Engineer: The target is the flagellar secretion chaperone FliS from Litorivicinus lipolyticus: MTQTNDSGVAHVTGTLAAKAYSNVNVSSQSGASKSRLILMLLDGALARMGAGEAAIQRKDFEAKATNLTRAMDITLALKASLDMESGGKLARNLKNVYDFVERTLLLVIARNDLEKLAQCRLHLNTIREGWVTVVDSELNPG

The starting nanobody, numbered sequentially, is: QVQLVETGGGLVQPGGSLRLSCTASGFTFSKNLMTWYRQAPGKQRELVAVISPSGRRSNYTDSVRGRFTISRDNTKNMVYLQMNSLKPEDTAVYYCNVNGTDSWGQGTQVTVSS

In silico complex, binder last:
């Protein structure tokens, strides 16, 4: 995978997002949308990476492991929810980014590598910004 | 207190295999990422392999990818390194480590020589 600043995950539409995660079901009783659930997971992973960065800087190895392991778990959940059969190119590109993040976070924890952590954050943030646009479109159709 | 005990090293010919074991105590093993490092004479300690707390994800330095396999048994608080197709450049003292901390065991010597 060669995704650094890859536009393949930057220009997400509601139709593409729905197909990439077509297998995700949201209870109608909750009122939650599929797109908002994905955005919450992306935000959670990014928050954990931020806490991991701070932990590395202060040499708090336990907090580093706790936060970055949680970020990996969230990324795995995002990947596991992809519809690889009907999700098309976006699903494939998202999988590649999530695979990169998971492999790289292991090295970040082992080596305290802030530069690689920043790469992971950049990739996930690119995806996040696309989902913000999708969620905003759902709230303001027209 | 973190304690790490490495075993399984030895002398082996090129192309041979060894399986290293690490017994860990003094921390919640299943919540922690575990690594294998190695240090050859006159060189800095370098990462060999890393495994996630659950054991479902792992990564390797390029020079050992495809030849070495890291695994763990969270019920026994053990981490393993299966080393196949050994080369003279794999000669080193091998250490396990938790979370990239400064806690180290004595290590186990692996020597690959004819």
């Amino acid at each position: 995978m060669t995704q650094t600043n890859d536009s393949g995950v930057a220009h997400v539409t509601g139709t593409l997002a729905a197909k990439a995660y077509s297998n995700v079901n949201v209870s109608s009783q909750s009122g939650a949308s599929k797109s908002r659930l994905i955005l919450m997971l992306l935000d959670g992973a990014l928050a954990r990476m931020g806490a991991g960065e701070a932990a590395i800087q202060r040499k708090d190895f336990e907090a580093k492991a706790t936060n970055l392991t949680r970020a990996m778990d969230i990324t795995l959940a995002l990947k596991a929810s992809l519809d690889m059969e009907s999700g098309g190119k976006l699903a494939r590109n998202l999988k590649n980014v999530y695979d990169f993040v998971e492999r790289t976070l292991l090295l970040v924890i082992a080596r305290n590598d802030l530069e690689k952590l920043a790469q992971c954050r950049l990739h996930l943030n690119t995806i996040r910004e696309g989902w913000v646009t999708v969620v905003d479109s759902e709230l303001n159709p027209g | 207190q973190v304690q790490l005990v490495e075993t399984g090293g030895g002398l082996v010919q090129p192309g041979g295999s060894l399986r290293l074991s690490c017994t860990a105590s003094g921390f919640t093993f299943s919540k922690n990422l575990m690594t294998w490092y190695r240090q050859a004479p006159g060189k800095q300690r370098e990462l060999v392999a890393v495994i996630s707390p659950s054991g479902r994800r792992s990564n390797y330095t390029d020079s050992v990818r495809g030849r070495f396999t890291i695994s763990r048994d969270n019920t026994k608080n053990m981490v393993y390194l299966q080393m196949n197709s050994l080369k003279p450049e794999d000669t080193a003292v091998y250490y396990c480590n938790v979370n990239g901390t400064d806690s180290w065991g004595q290590g186990t010597q692996v020597t690959v020589s004819s």

Analyst: Every structure and binding effect here is a model's prediction, with nothing measured.

Engineer: What does R57I+G100P+D102V do to the nanobody?

Analyst: The modelled interface improves, making this the current lead. In CDR2, Arg57 formed a salt bridge with target Glu102 but sat near the like-charged Lys79. Ile57 instead lies against target Glu102, Arg103 and Leu106. In CDR3, Pro100 meets target Phe61, Glu62 and Ala65, where glycine made only glancing contact; position 102 has no steady contact before or after. Nonpolar packing and a stiffer loop may outweigh the loss of the salt bridge and of hydrogen bonds from binder Tyr37 and Asn99.

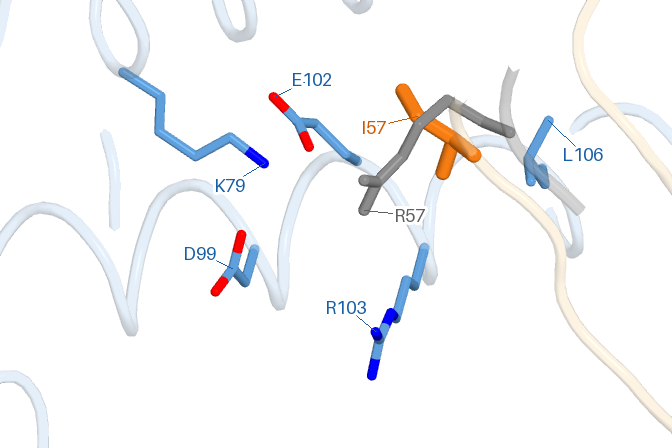
R57I near target Lys79, Glu102, Arg103 and Leu106, with the old side chain gray, the new orange and target residues blue. Here and below, any dashes link polar atoms that lie close in one sampled model; only those that persist from model to model count as bonds in the text.

Engineer: How does S52Q+N59S+P100R compare?

Analyst: It scores far below the current lead, with no reliable pose. Binder Asn59 in CDR2 had hydrogen-bonded to the backbone of target Arg103 and touched Leu106 and Leu107. Serine may be too short for that, though Pro100's ring is also gone.

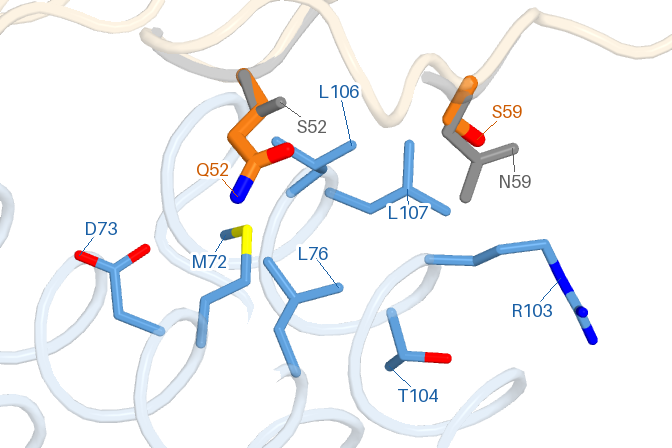
N59S and S52Q near target Met72, Arg103, Leu106 and Leu107.

Engineer: And S52M+R56V, both in CDR2?

Analyst: That is predicted to be severely damaging, and the binder's placement becomes uncertain. Ser52 only grazed target Met72 and Leu106, and Arg56 had no steady partner, so lost contacts explain little. Methionine might crowd the loop.

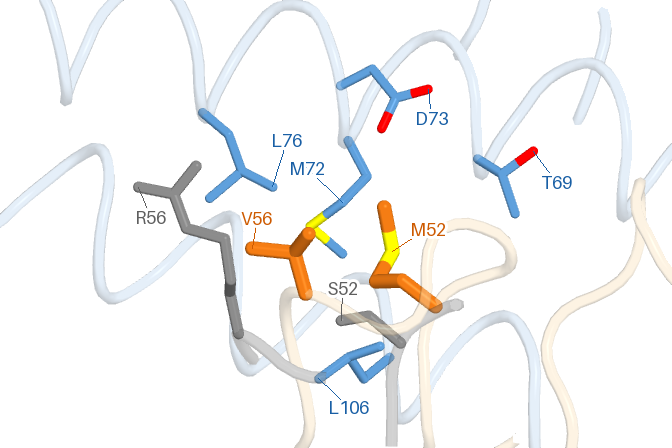
S52M+R56V near target Met72, Leu76 and Leu106.

Engineer: What about S52V+S58M?

Analyst: The modelled interaction gets much weaker, with no dependable pose. Like Ser52, CDR2's Ser58 only brushed the target, at Arg103 and Leu106. These small polar residues may matter more for loop shape than for contact.

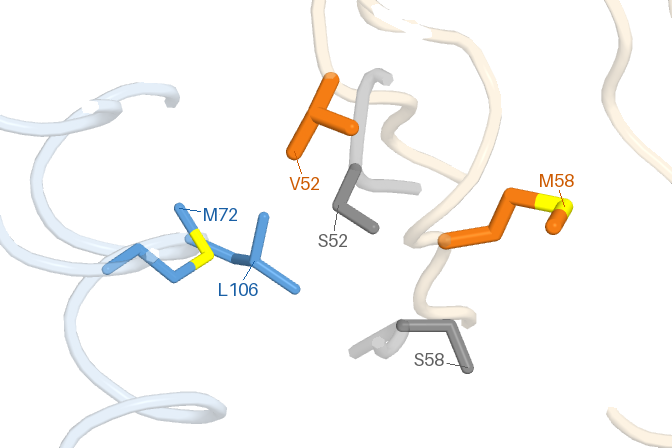
S52V+S58M near target Met72 and Leu106.

Engineer: What happens with I57R+N99Y?

Analyst: The modelled interface deteriorates sharply, leaving no trustworthy pose. The mutant gives up Ile57's packing and puts a large ring in CDR3, where Asn99 skimmed target Lys64, Ala65, Ile109 and Ala110. The starting design docked with Arg57, so that reversal may not be the whole cause.

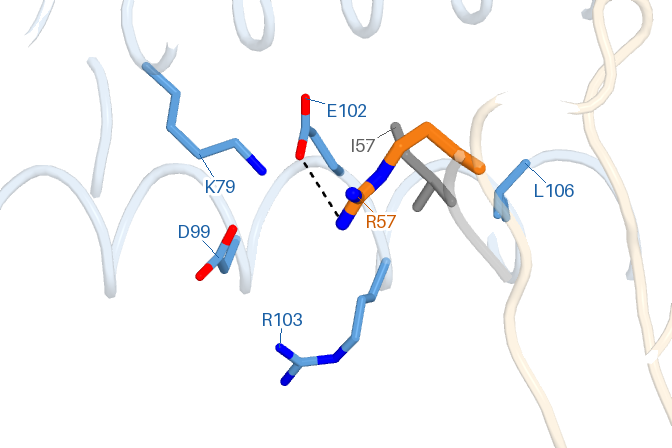
I57R near target Lys79, Glu102, Arg103 and Leu106.

Engineer: Where does L33M+S58Y land?

Analyst: Far below the current lead, and in a different pose. In CDR1, Leu33 rested on target Leu106 and Ile109, whereas Met33 touches Ala65 and Ile109. Tyr58 reaches target Met72 and Leu106, but these new contacts belong to a rearranged complex that fares worse.

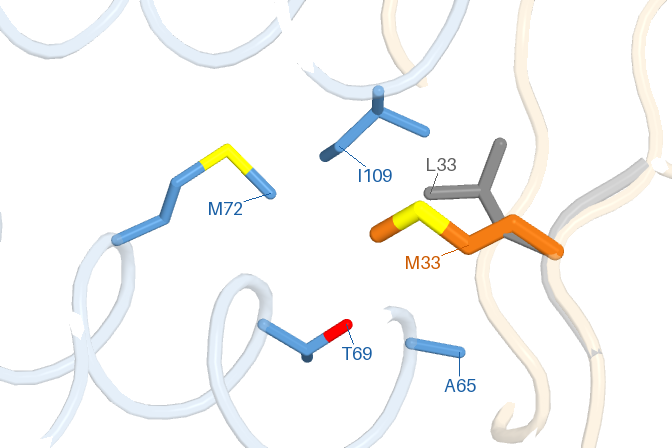
L33M near target Ala65 and Ile109, with the old binder laid onto the new pose.

Engineer: What comes of P53F+N59R?

Analyst: A much weaker modelled interaction, without a credible pose. Binder Pro53 sat against target Thr69, and removing it may loosen CDR2. Arginine at 59 would also bring positive charge toward target Arg103, where asparagine made its hydrogen bond.

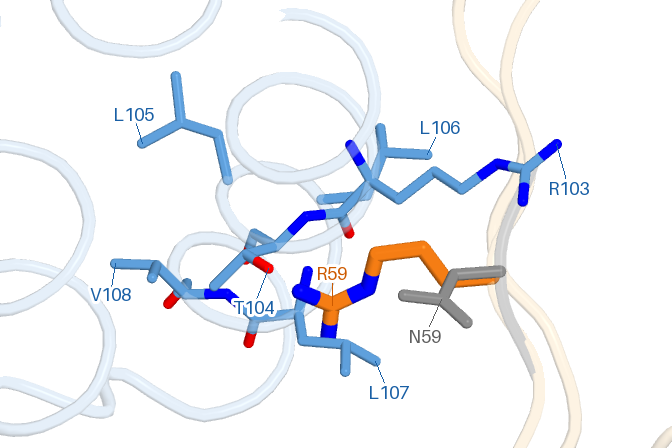
N59R near target Arg103, Leu106 and Leu107, with the mutant laid onto the earlier pose.

Engineer: How about I57Q+P100G?

Analyst: It scores below the current lead. Gln57 hydrogen-bonds to target Glu102 but loses isoleucine's packing, and Gly100 makes no lasting contact. Binder Tyr37 regains its hydrogen bond to the backbone of target Ala110, while binder Asn59 slips off Leu106. Here hydrogen bonds seem a poor trade for nonpolar contact.

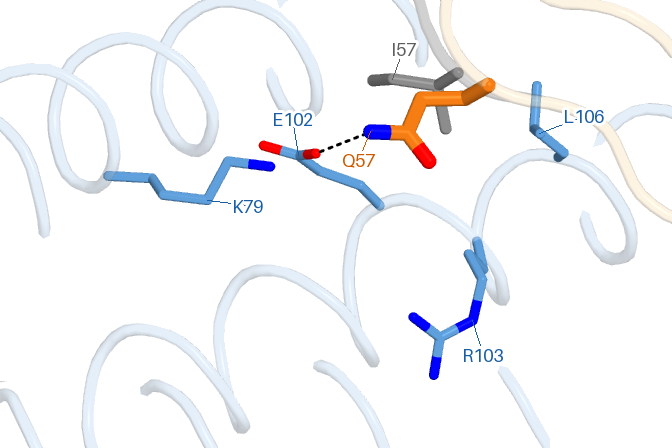
I57Q near target Glu102, Arg103 and Leu106.

Engineer: And V50T+S52D+S58Y?

Analyst: The combination is predicted to be highly damaging, and no pose is convincing. CDR2's Val50 leaned on target Leu106. Threonine and aspartate would put a hydroxyl and a charge near that greasy side chain, which could be costly, though Tyr58's bulk may contribute.

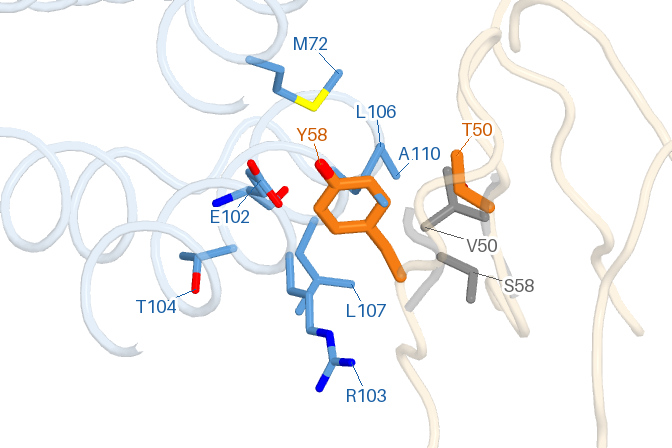
S58Y and V50T near target Arg103, Leu106 and Ala110, with the mutant laid onto the earlier pose.

Engineer: What does S58F+P100L give?

Analyst: The modelled interface deteriorates badly, and the pose is unresolved. Both replacements are hydrophobic, so greasiness alone is evidently insufficient. Leucine lacks the backbone constraint that may hold Pro100 against target Phe61, and phenylalanine is far larger than Ser58.

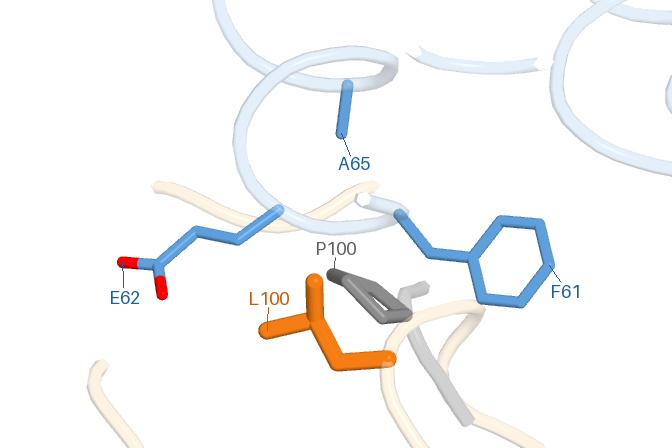
P100L near target Phe61, Glu62 and Ala65.

Engineer: How does V50I+R56K fare?

Analyst: It is predicted to be advantageous and becomes the current lead. Ile50 keeps valine's contact with target Leu106, and Lys56 settles against target Leu76, where arginine had no stable contact. Binder Leu33 loses Leu106, and framework Leu47 loses target Arg111. The extra carbon at 50 or lysine's flexible stem could each be helping.

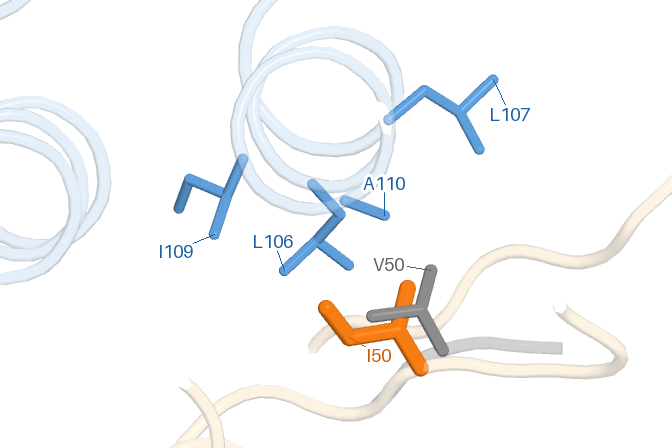
V50I near target Leu106, Leu107, Ile109 and Ala110.

Engineer: What about L33I+N99Q on top of that?

Analyst: The modelled interaction gets stronger, so this mutant takes over as the current lead. Leu33 was touching only target Ile109, while Ile33 spans Leu106 and Ile109. Gln99, a carbon longer than asparagine, turns a fleeting contact with Ile109 into a steady one. Together they seem to cover this hydrophobic patch more closely.

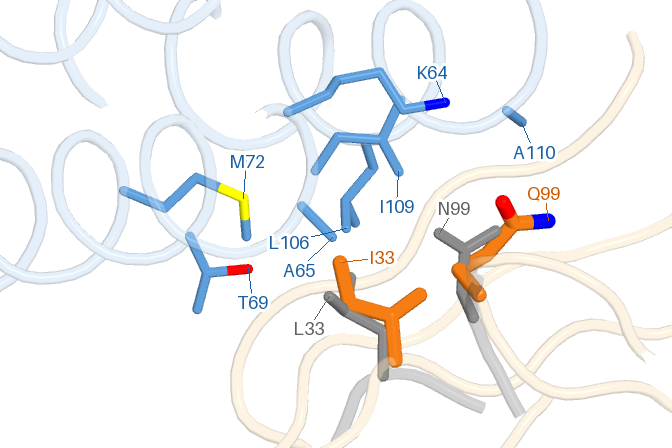
L33I+N99Q near target Ala65, Leu106 and Ile109.

Engineer: And I57K+S58Q+Q99W?

Analyst: That scores far below the current lead, and the binder shifts to another surface. Trp99 abandons target Ile109 for Leu90, Thr126, Ile127 and Gly130, hydrogen-bonding to Thr126's backbone. Lys57 and Gln58 merely skim target Thr133. Tryptophan's new contacts apparently cannot replace the old interface, including Ile57's hold on target Met72 and Leu106.

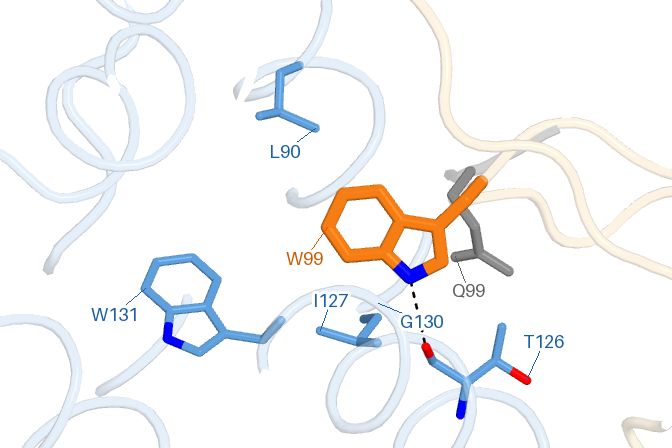
Q99W near target Leu90, Thr126, Ile127 and Gly130, with the old binder laid onto the new pose.

Engineer: What is the effect of S52F+I57L?

Analyst: The modelled interface deteriorates steeply, with no reliable placement. Leucine branches differently from Ile57 and may fit less well among target Met72, Glu102, Arg103 and Leu106. But every mutant replacing Ser52 has lost its pose, so phenylalanine is at least as suspect.

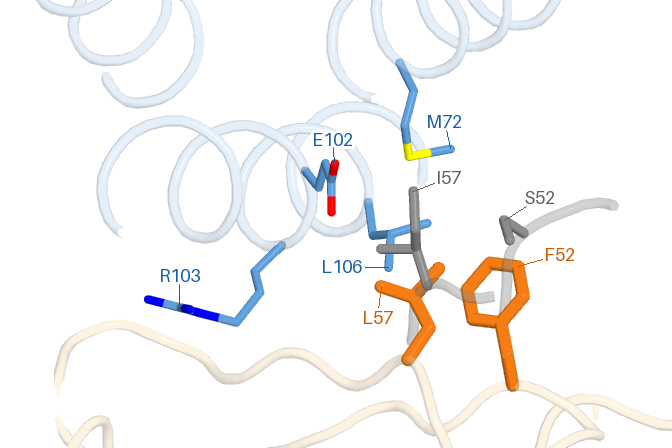
S52F+I57L near target Met72, Glu102, Arg103 and Leu106.

Engineer: How does I50V+P100F do?

Analyst: The modelled interaction is much weaker. Val50 still touches target Leu106, but Phe100 finds no steady partner where proline met target Phe61 and Glu62. Binder Asn59 also loses Leu106, though Leu47 regains target Arg111. Earlier leads carried valine, so losing proline is the likelier cause.

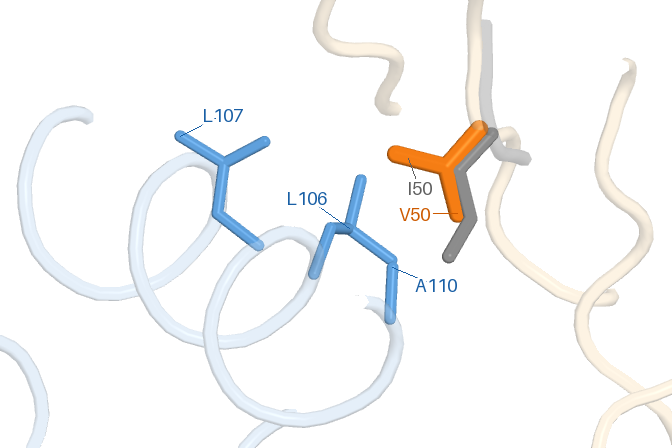
I50V near target Leu106, Leu107 and Ala110.

Engineer: And I50W+P100V?

Analyst: The pair is predicted to be very damaging, and the model cannot place the binder with confidence. Tryptophan may be too large for Ile50's spot beside target Leu106, and valine, though near proline in size, lacks its ring.

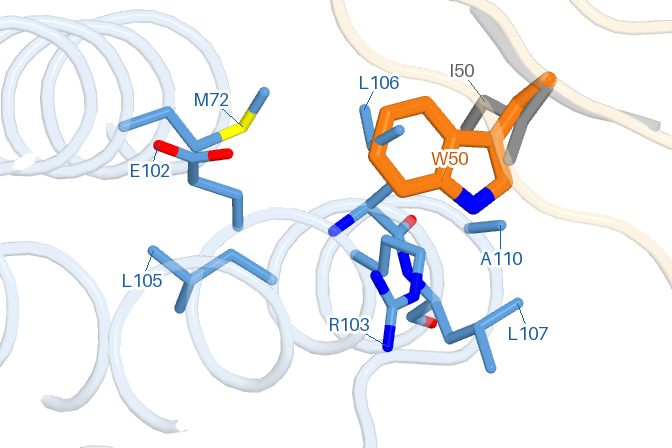
I50W near target Leu106 and Ala110, with the mutant laid onto the earlier pose.

Engineer: What about Q99N+P100A?

Analyst: It falls far below the current lead. Asn99 touches target Ala65 instead of Ile109, while Ala100 moves onto Ile109, leaving Phe61 and Glu62. Binder Asn59 also stops resting against target Arg103. CDR3 appears to rearrange without its proline.

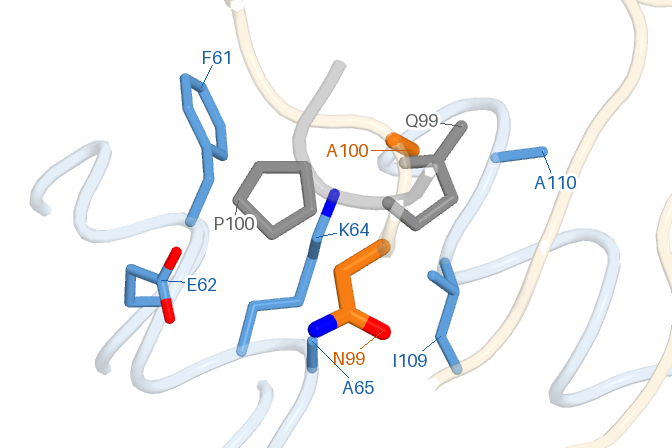
Q99N+P100A near target Phe61, Glu62, Ala65 and Ile109.

Engineer: Which design comes out best overall?

Analyst: The one carrying L33I+V50I+R56K+R57I+N99Q+G100P+D102V. It scores far above the start, with a confidently predicted interface: QVQLVETGGGLVQPGGSLRLSCTASGFTFSKNIMTWYRQAPGKQRELVAIISPSGKISNYTDSVRGRFTISRDNTKNMVYLQMNSLKPEDTAVYYCNVQPTVSWGQGTQVTVSS

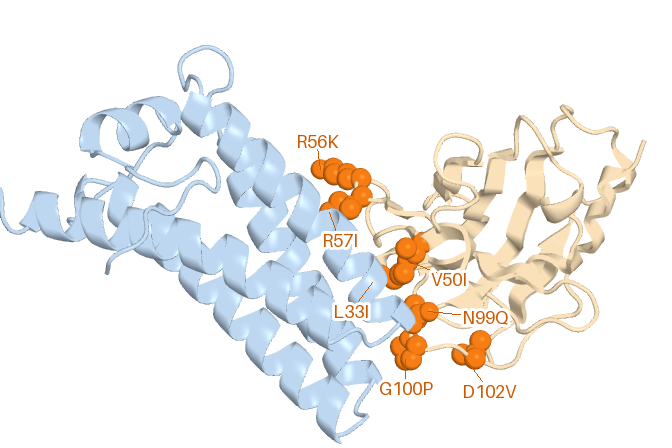
The final complex, with the target pale blue, the binder pale orange and the mutated side chains as orange spheres.

Engineer: So what does this target want from a binder?

Analyst: The predictions favor closely fitted, mostly nonpolar contact with its helices, centred on target Leu106 and Ile109. Binder Ile33, Ile50 and Ile57 converge on Leu106, while Ile33 and Gln99 cover Ile109. Asn59 supplies a hydrogen bond to the backbone of target Arg103. Around them, binder Pro100 meets target Phe61 and Glu62, Pro53 meets Thr69, Lys56 meets Leu76, and Leu47 meets Ala110.

They also favor keeping small serines at binder positions 52 and 58, and avoiding aromatic bulk at 50, 53 and 99, polar or charged residues at 57, and any replacement of Pro100. Every mutation came with others, so these single-position preferences remain inferences.